A binder for this site has to satisfy two kinds of chemistry at once. The target, a DUF4878 domain-containing protein from Bacteroidota, presents a greasy surface of aromatic, aliphatic and methionine side chains, bordered by exposed backbone and flexible loops that carry charges of both signs. The problem is to cover the nonpolar part without leaving polar groups stranded.

The target sequence is: MNKLKHLLLVSLIIPFMMSCSSKRSPEATVEAFVEAVNSRNWDEAKALSSEESAATINILSGFGSEGDGEVISIDINEEATKITGDTAAVSGKDQNNMEMVYELIMEDGQWKVHVPMDKMFGGSMEK

The starting design, a 67-residue minibinder, is: NPPPPASFLVQFLKVFIKRTKKAIKKAIKEGAPEDKILKLITKLAILRTMFINTAEAEGIEIKPEDL

The two are predicted to dock like this:
């Protein structure tokens, strides 16, 4: 009985402290994620992405460490950001002026880049 | 109808293809071992396949310069 009451109090305090101490917008999350990938900081890229996205980041890390060259960028259109409950879409143009969208989900009170990897393998991951 | 926006997968795969192509050119110029060059060519082939699959799944036009 007393342990349950203390656990509930801690649970209420933890979400409140997270909300007050550190907020990162969907746009700031995308910028941090792009910077992590450009720096080949794959641990940080995974920390900025959803749990379901970890396999995607691991695959990208195997191919994204080659050489130098074109820098990944996004010119974010903040007016186009769409937030619907626990999901968000951040839009902008890439380094080649191509329209881009980053999808995000809310996990543990933080926006996370969300990219499940099934698109990259076509039918090979399906039945 | 405007083209659909690309996901970050398309963005990253395009960049990784360009970087890998440049790495192959550099390795050849510097006389790198044949097994290193073959490994890079293999990576490029896999990247191109992942890019094509992703672009097709998203309805993104594939341009020759992207491969």
């Amino acid at each position: 009985m007393n342990k349950l009451k203390h656990l509930l109090l801690v649970s209420l305090i933890i979400p409140f402290m997270m909300s007050c101490s550190s907020k990162r917008s969907p746009e700031a999350t995308v910028e941090a994620f792009v910077e992590a990938v450009n720096s080949r900081n794959w641990d940080e890229a995974k920390a900025l992405s959803s749990e379901e996205s970890a396999a995607t980041i691991n695959i990208l890390s195997g191919f994204g460490s080659e050489g130098d060259g074109e820098v990944i960028s996004i010119d974010i259109n903040e007016e186009a950001t769409k937030i619907t409950g626990d999901t968000a879409a951040v839009s902008g143009k890439d380094q080649n002026n191509m329209e881009m969208v980053y999808e995000l989900i809310m996990e543990d009170g933080q926006w996370k880049v969300h990219v499940p990897m099934d698109k990259m393998f076509g039918g090979s991951m399906e039945k | 109808n405007p083209p659909p926006p690309a996901s970050f997968l398309v963005q990253f795969l395009k960049v990784f293809i360009k970087r890998t192509k440049k790495a192959i050119k550099k390795a050849i110029k510097e006389g790198a071992p044949e097994d290193k060059i073959l490994k890079l060519i293999t990576k490029l082939a896999i990247l191109r396949t992942m890019f094509i699959n992703t672009a097709e799944a998203e309805g993104i036009e594939i341009k020759p310069e992207d491969l």

It meets the target with an N-terminal loop and two helices. Each variant makes one replacement in the reference, the best design so far. All structures and binding effects here come from computational prediction, not from measurement.

Phe8Val, early in the binder's first helix, leaves predicted affinity about the same. The phenylalanine lies against target Phe33, Tyr102, Val113 and Val115, whereas valine reaches only Met100 and Tyr102. A backbone hydrogen bond from binder Ala6 to target Val101 also disappears. The contacts do not explain why these losses cost so little, and Phe8 stays.

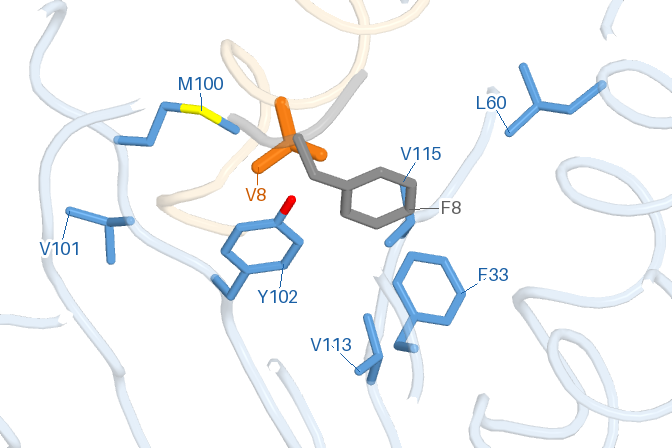
Phe8Val near target Phe33, Tyr102 and Val115, with the old side chain in gray, the new one in orange and target residues in blue. In every panel, a dashed line is a polar contact in that particular model; the text counts only contacts that most of the models share.

Further along that helix, Leu13Met has a neutral predicted effect. Leucine only grazes target Leu60, while the longer, more flexible methionine reaches target Met120. Elsewhere, binder Glu58 loses its salt bridge to target Lys119 and binder Phe8 gains a backbone hydrogen bond, so the changes may cancel out.

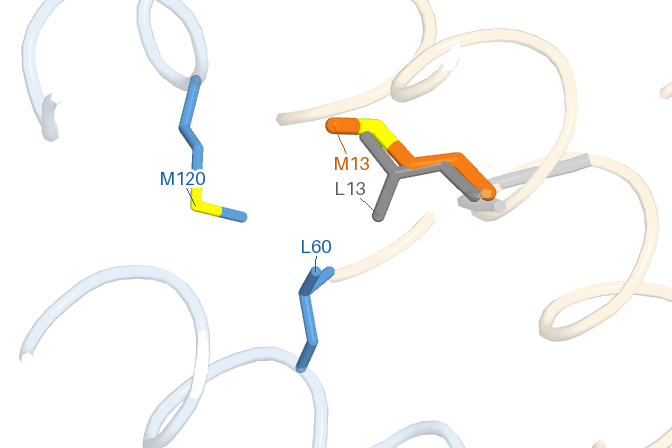
Leu13Met with target Leu60 and Met120.

In the second helix, Glu58Asp makes no real difference to predicted binding. Aspartate is shorter by a methylene group but still forms the salt bridge with target Lys119, suggesting that either acid can serve here.

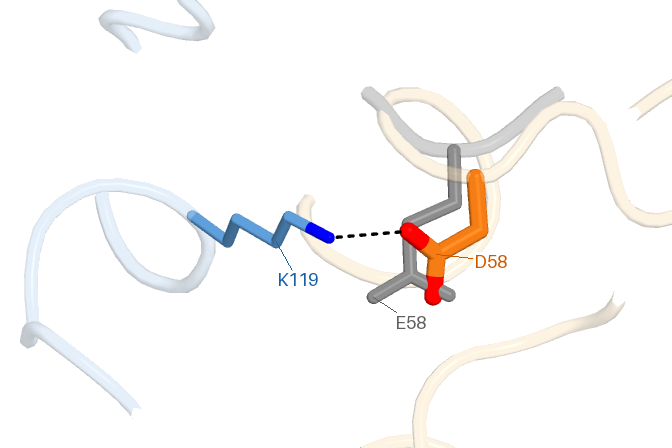
Glu58Asp with target Lys119.

With Lys22Arg, late in the first helix, predicted affinity holds steady. Lysine brushes target Asp68, and arginine brushes both Asp68 and Gly69. The charge is the same, and neither side chain engages this loop firmly.

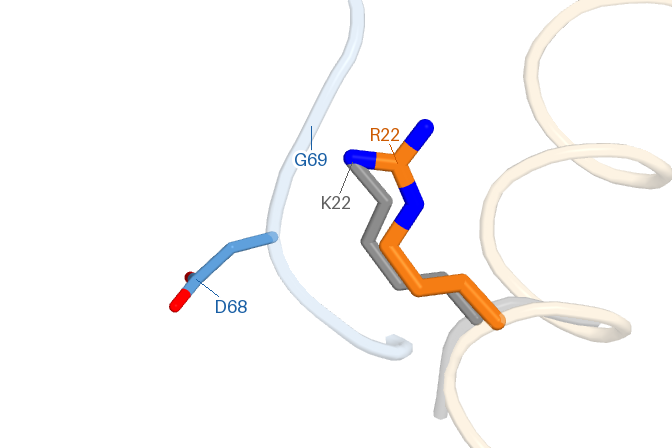
Lys22Arg beside target Asp68 and Gly69.

Ala57Arg, in the second helix, is predicted to leave binding much as it was. Alanine rests against target Lys119. Arginine keeps that contact, hydrogen bonds to the lysine's backbone and reaches Gly122. However, binder Asn53 loses its hydrogen bond to the target Met120 backbone and the Glu58 salt bridge goes, which looks like an even trade.

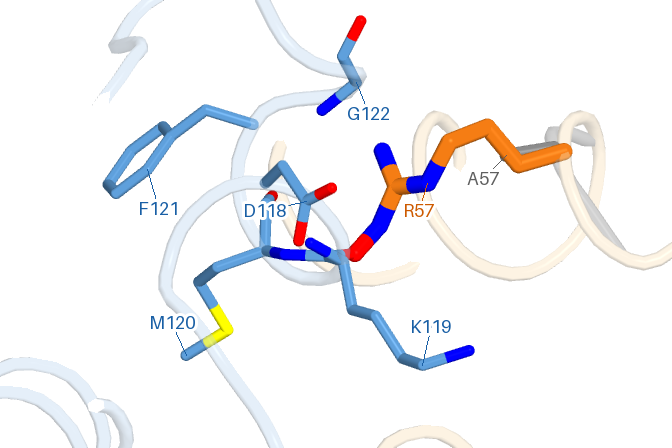
Ala57Arg beside the target stretch from Asp118 to Gly122.

Reversing a charge with Lys22Glu also has a neutral predicted effect. The faint contact with target Asp68 vanishes, as does a hydrogen bond from binder Lys43 to the backbone of target Gly62. An acid might be repelled by this acidic loop, but position 22 seems too peripheral for that to matter. The starting design remains the reference.

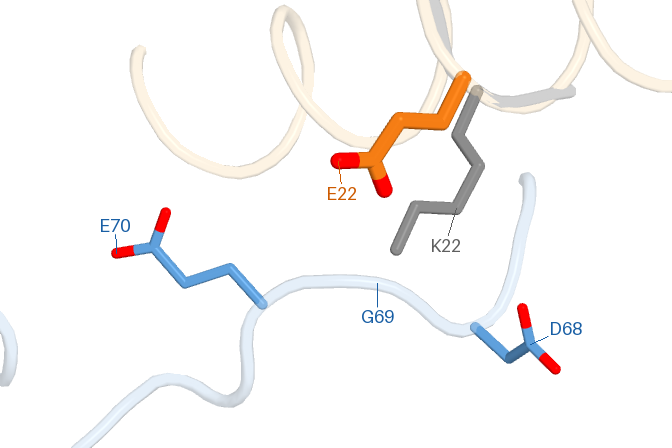
Lys22Glu with target Asp68, Gly69 and Glu70.

Lys14Arg, in the first helix, is predicted to improve binding greatly. Lysine has no consistent partner, and arginine makes only a glancing contact with target Met98, too little to explain the gain. Nearby packing does shift: binder Phe8 trades target Val113 for Val37 and Leu60, while binder Gln11 leaves target Asp94 and binder Phe16 leaves Leu60. The benefit may therefore be indirect, through a different seating of the helix. This variant becomes the reference.

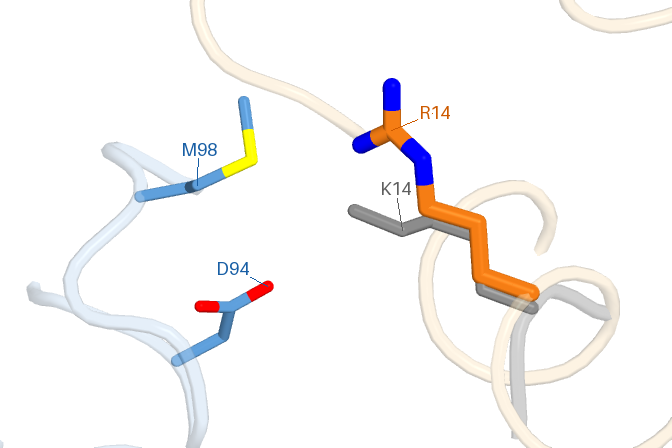
Lys14Arg with target Asp94 and Met98.

With Ile46Pro, in the second helix, predicted affinity falls sharply. Both residues touch target Phe63, so the likelier cause is the backbone: proline lacks the amide hydrogen that a helix needs and tends to bend it. Consistent with a disturbed fit, binder Asn53 loses its hydrogen bond to target Met120, and binder Phe8 slips away from target Val37 and Leu60.

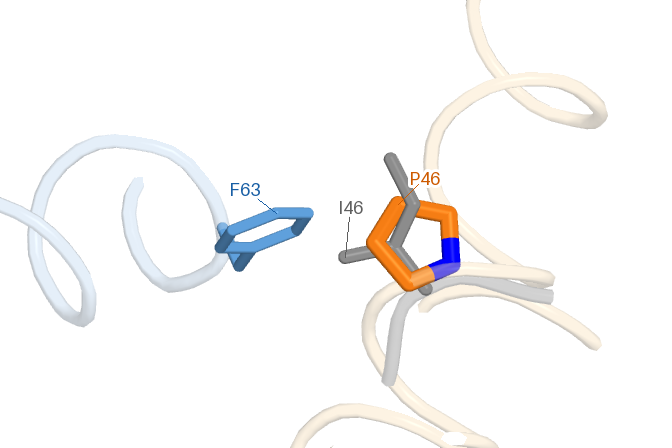
Ile46Pro with target Phe63.

Earlier in the same helix, Lys36Arg leaves predicted binding essentially unchanged. Lysine has no lasting contact, whereas arginine forms a salt bridge with target Glu66. An exposed ion pair competes with water, which may be why this one adds so little. It is not carried forward.

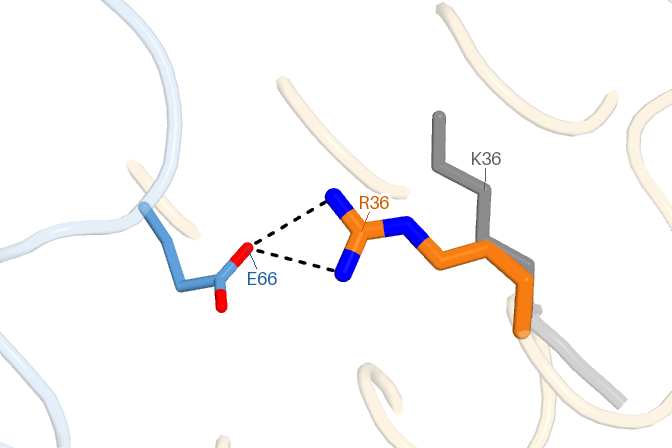
Lys36Arg with target Glu66.

The predicted effect of Gln11Leu, in the first helix, is strongly negative. Glutamine lies against target Ile72 and Met100, while its amide hydrogen bonds to the Ser73 backbone and to Gln95 and Tyr102. Leucine retains the nonpolar contacts and touches Asp94, but its side chain cannot hydrogen bond. It probably leaves those polar groups covered and without a partner.

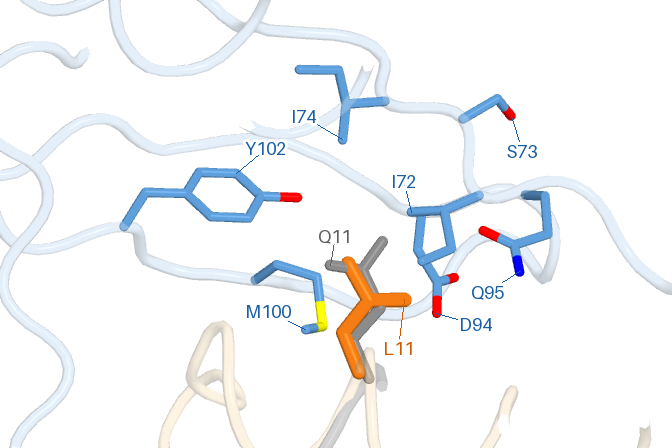
Gln11Leu among target Ile72, Ser73, Asp94, Gln95, Met100 and Tyr102.

Next door, Phe12Tyr is predicted to impair binding. Phenylalanine sits against target Val37 and Leu60. Tyrosine keeps Val37, gives up Leu60, contacts Phe33, Ile72 and Tyr102, and hydrogen bonds to Tyr102. Meanwhile, binder Phe8 loses target Val37 and Leu60. Accommodating a hydroxyl in this greasy region may cost more than the new bond repays.

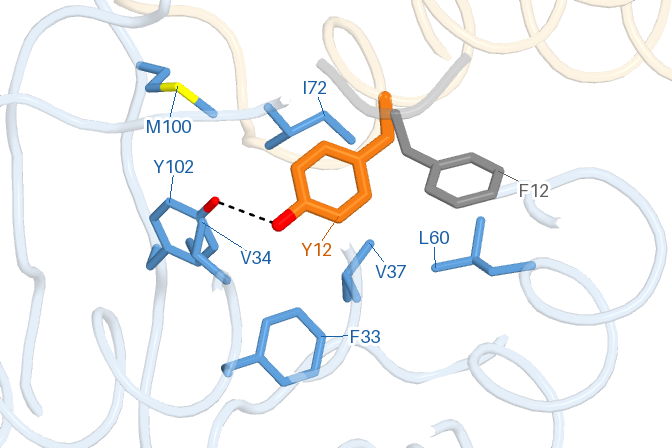
Phe12Tyr among target Phe33, Val37, Leu60, Ile72 and Tyr102.

Ile24Val, toward the end of the first helix, has no appreciable predicted effect. Neither residue makes a stable contact with the target, and the binder appears to tolerate the slightly smaller side chain.

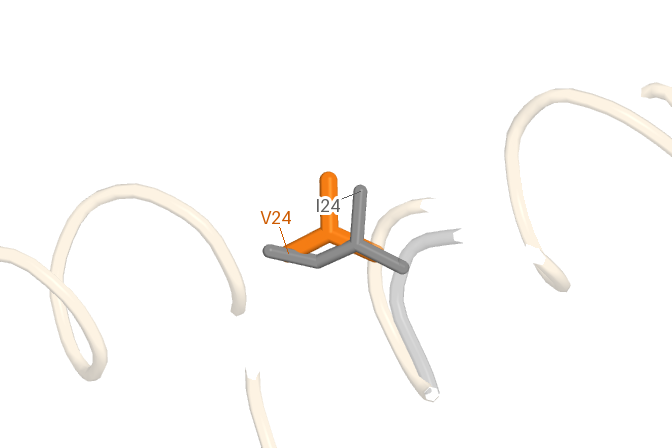
Ile24Val, with no target residue close enough to draw.

Predicted affinity also stays level with Glu56Ile in the second helix. Exchanging an acid for a hydrocarbon is a big chemical change, but neither side chain engages the target. Binder Asn53 picks up a contact with target Gly122, to no evident benefit.

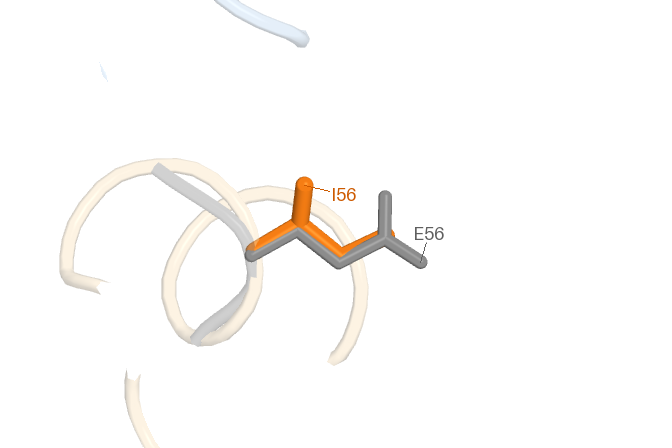
Glu56Ile, with no target residue near enough to be shown.

Met50Ile, also in the second helix, is predicted to impair binding severely. Methionine spans target Phe63 and Met120, whereas the shorter, branched isoleucine touches only Met120. Binder Phe8 again loses target Val37 and Leu60. Methionine's reach and flexibility seem to be what lets this position link separate parts of the hydrophobic surface.

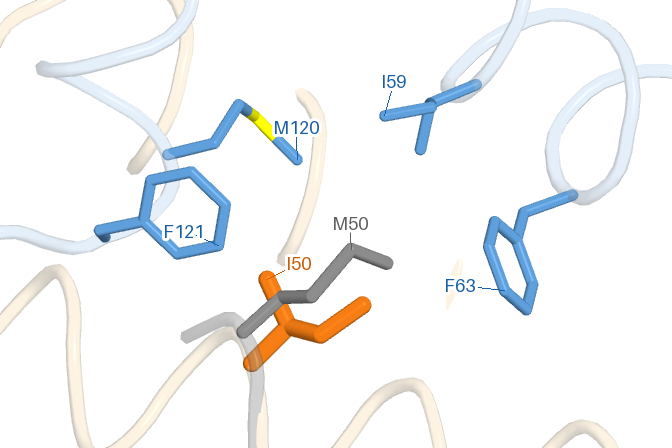
Met50Ile with target Ile59, Phe63, Met120 and Phe121.

Back in the first helix, Gln11Ile makes predicted affinity fall steeply. Isoleucine touches target Asp94 and Met100, but loses Ile72 and the hydrogen bonds to Ser73, Gln95 and Tyr102. Since two differently shaped hydrocarbons fare badly here, the missing amide is the likely common cause.

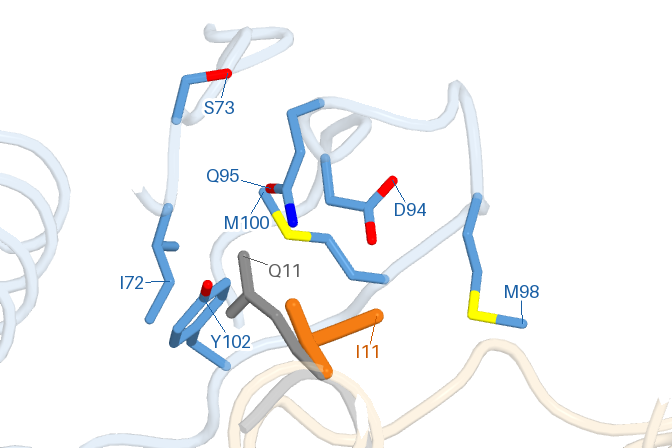
Gln11Ile among target Ile72, Ser73, Asp94, Gln95, Met100 and Tyr102.

For Arg19Tyr, in the first helix, the predicted effect is neutral. Arginine hydrogen bonds to the backbone of target Glu66 and Gly67, but sits near the like charge of target Arg40. Tyrosine removes that repulsion, lies along Glu66, Gly67 and Val71, and bonds to the Glu70 backbone instead. The loop apparently accepts either arrangement, and the Lys14Arg design remains the reference.

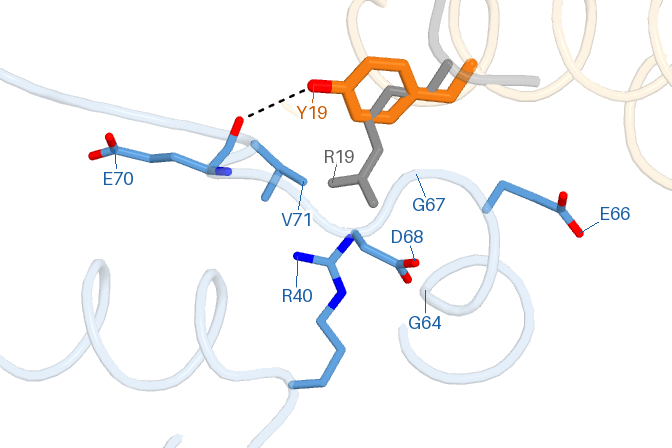
Arg19Tyr with target Arg40, Glu66, Gly67, Glu70 and Val71.

Phe16Leu, midway along the first helix, is predicted to improve binding. Phenylalanine contacts target Phe63 and Gly64, and leucine keeps only Phe63. The gains appear elsewhere: binder Phe12 reaches target Trp42, while binder Lys18 rests against target Glu70 and binder Lys22 forms a salt bridge with it. A smaller hydrophobic side chain may let the helix settle more snugly. This variant, which also carries Arg14, becomes the reference.

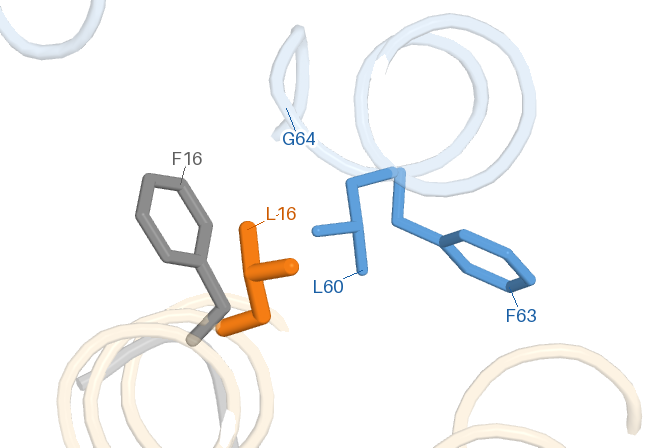
Phe16Leu with target Leu60, Phe63 and Gly64.

With Ser7Ile, in the loop just before the first helix, predicted affinity falls sharply. Both residues merely skim target Met100 and Val101, and the salt bridge from binder Lys22 to target Glu70 is lost. The local contacts do not explain so large a drop. Serine often caps the start of a helix, which isoleucine's side chain cannot do, so the cause may lie within the binder.

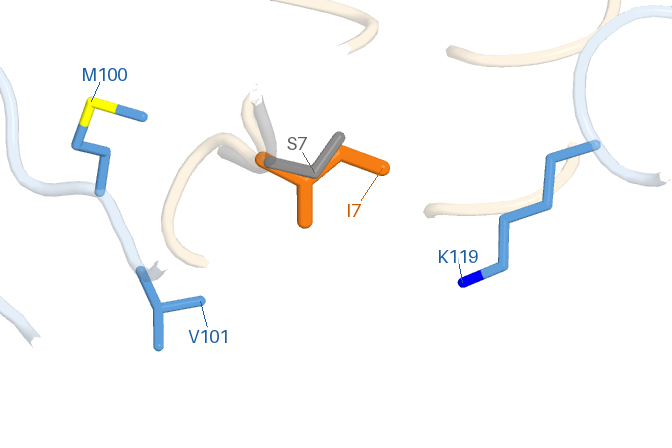
Ser7Ile with target Met100, Val101 and Lys119.

The best design overall carries Lys14Arg and Phe16Leu. It has a confidently modelled interface and is predicted to bind far better than the starting design.

Its sequence is: NPPPPASFLVQFLRVLIKRTKKAIKKAIKEGAPEDKILKLITKLAILRTMFINTAEAEGIEIKPEDL

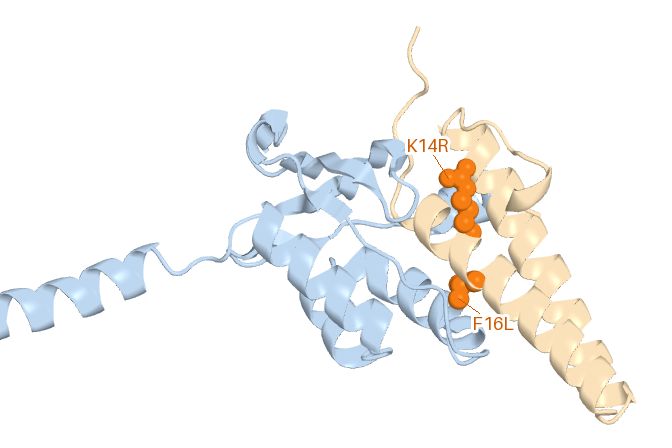
The final complex, with the target in pale blue, the binder in pale orange and the side chains that differ from the start as orange spheres.

For this target, the predictions favor a well-fitted hydrophobic face with a precisely placed polar anchor. On the first helix, binder Phe8 and Phe12 together cover target Phe33, Val37, Trp42 and Leu60. Position 12 does better without a hydroxyl, and position 16 does better with leucine than phenylalanine. Position 8 tolerated valine, though only tested in the starting design. The anchor is binder Gln11, whose amide meets target Ser73, Gln95 and Tyr102. Arginine is preferred to lysine at position 14, possibly for indirect reasons.

On the second helix, the models favor a long, flexible Met50 reaching target Phe63 and Met120, with Ile46 and Leu47 also lying against Phe63. The N-terminal loop pairs with the target's strand through the Ala6 backbone and does best keeping Ser7. At the rim, binder Lys22, Lys43 and Glu58 complement target Glu70, Glu66 and Lys119, although none of the replacements tried at positions 19, 22, 36, 57 or 58 raised predicted affinity.

The predictions argue against hydrocarbons in place of Gln11, proline within the second helix, and isoleucine at positions 7 or 50. They also caution against judging a replacement by its new contacts alone, since an added hydrogen bond or salt bridge often brings no predicted gain here.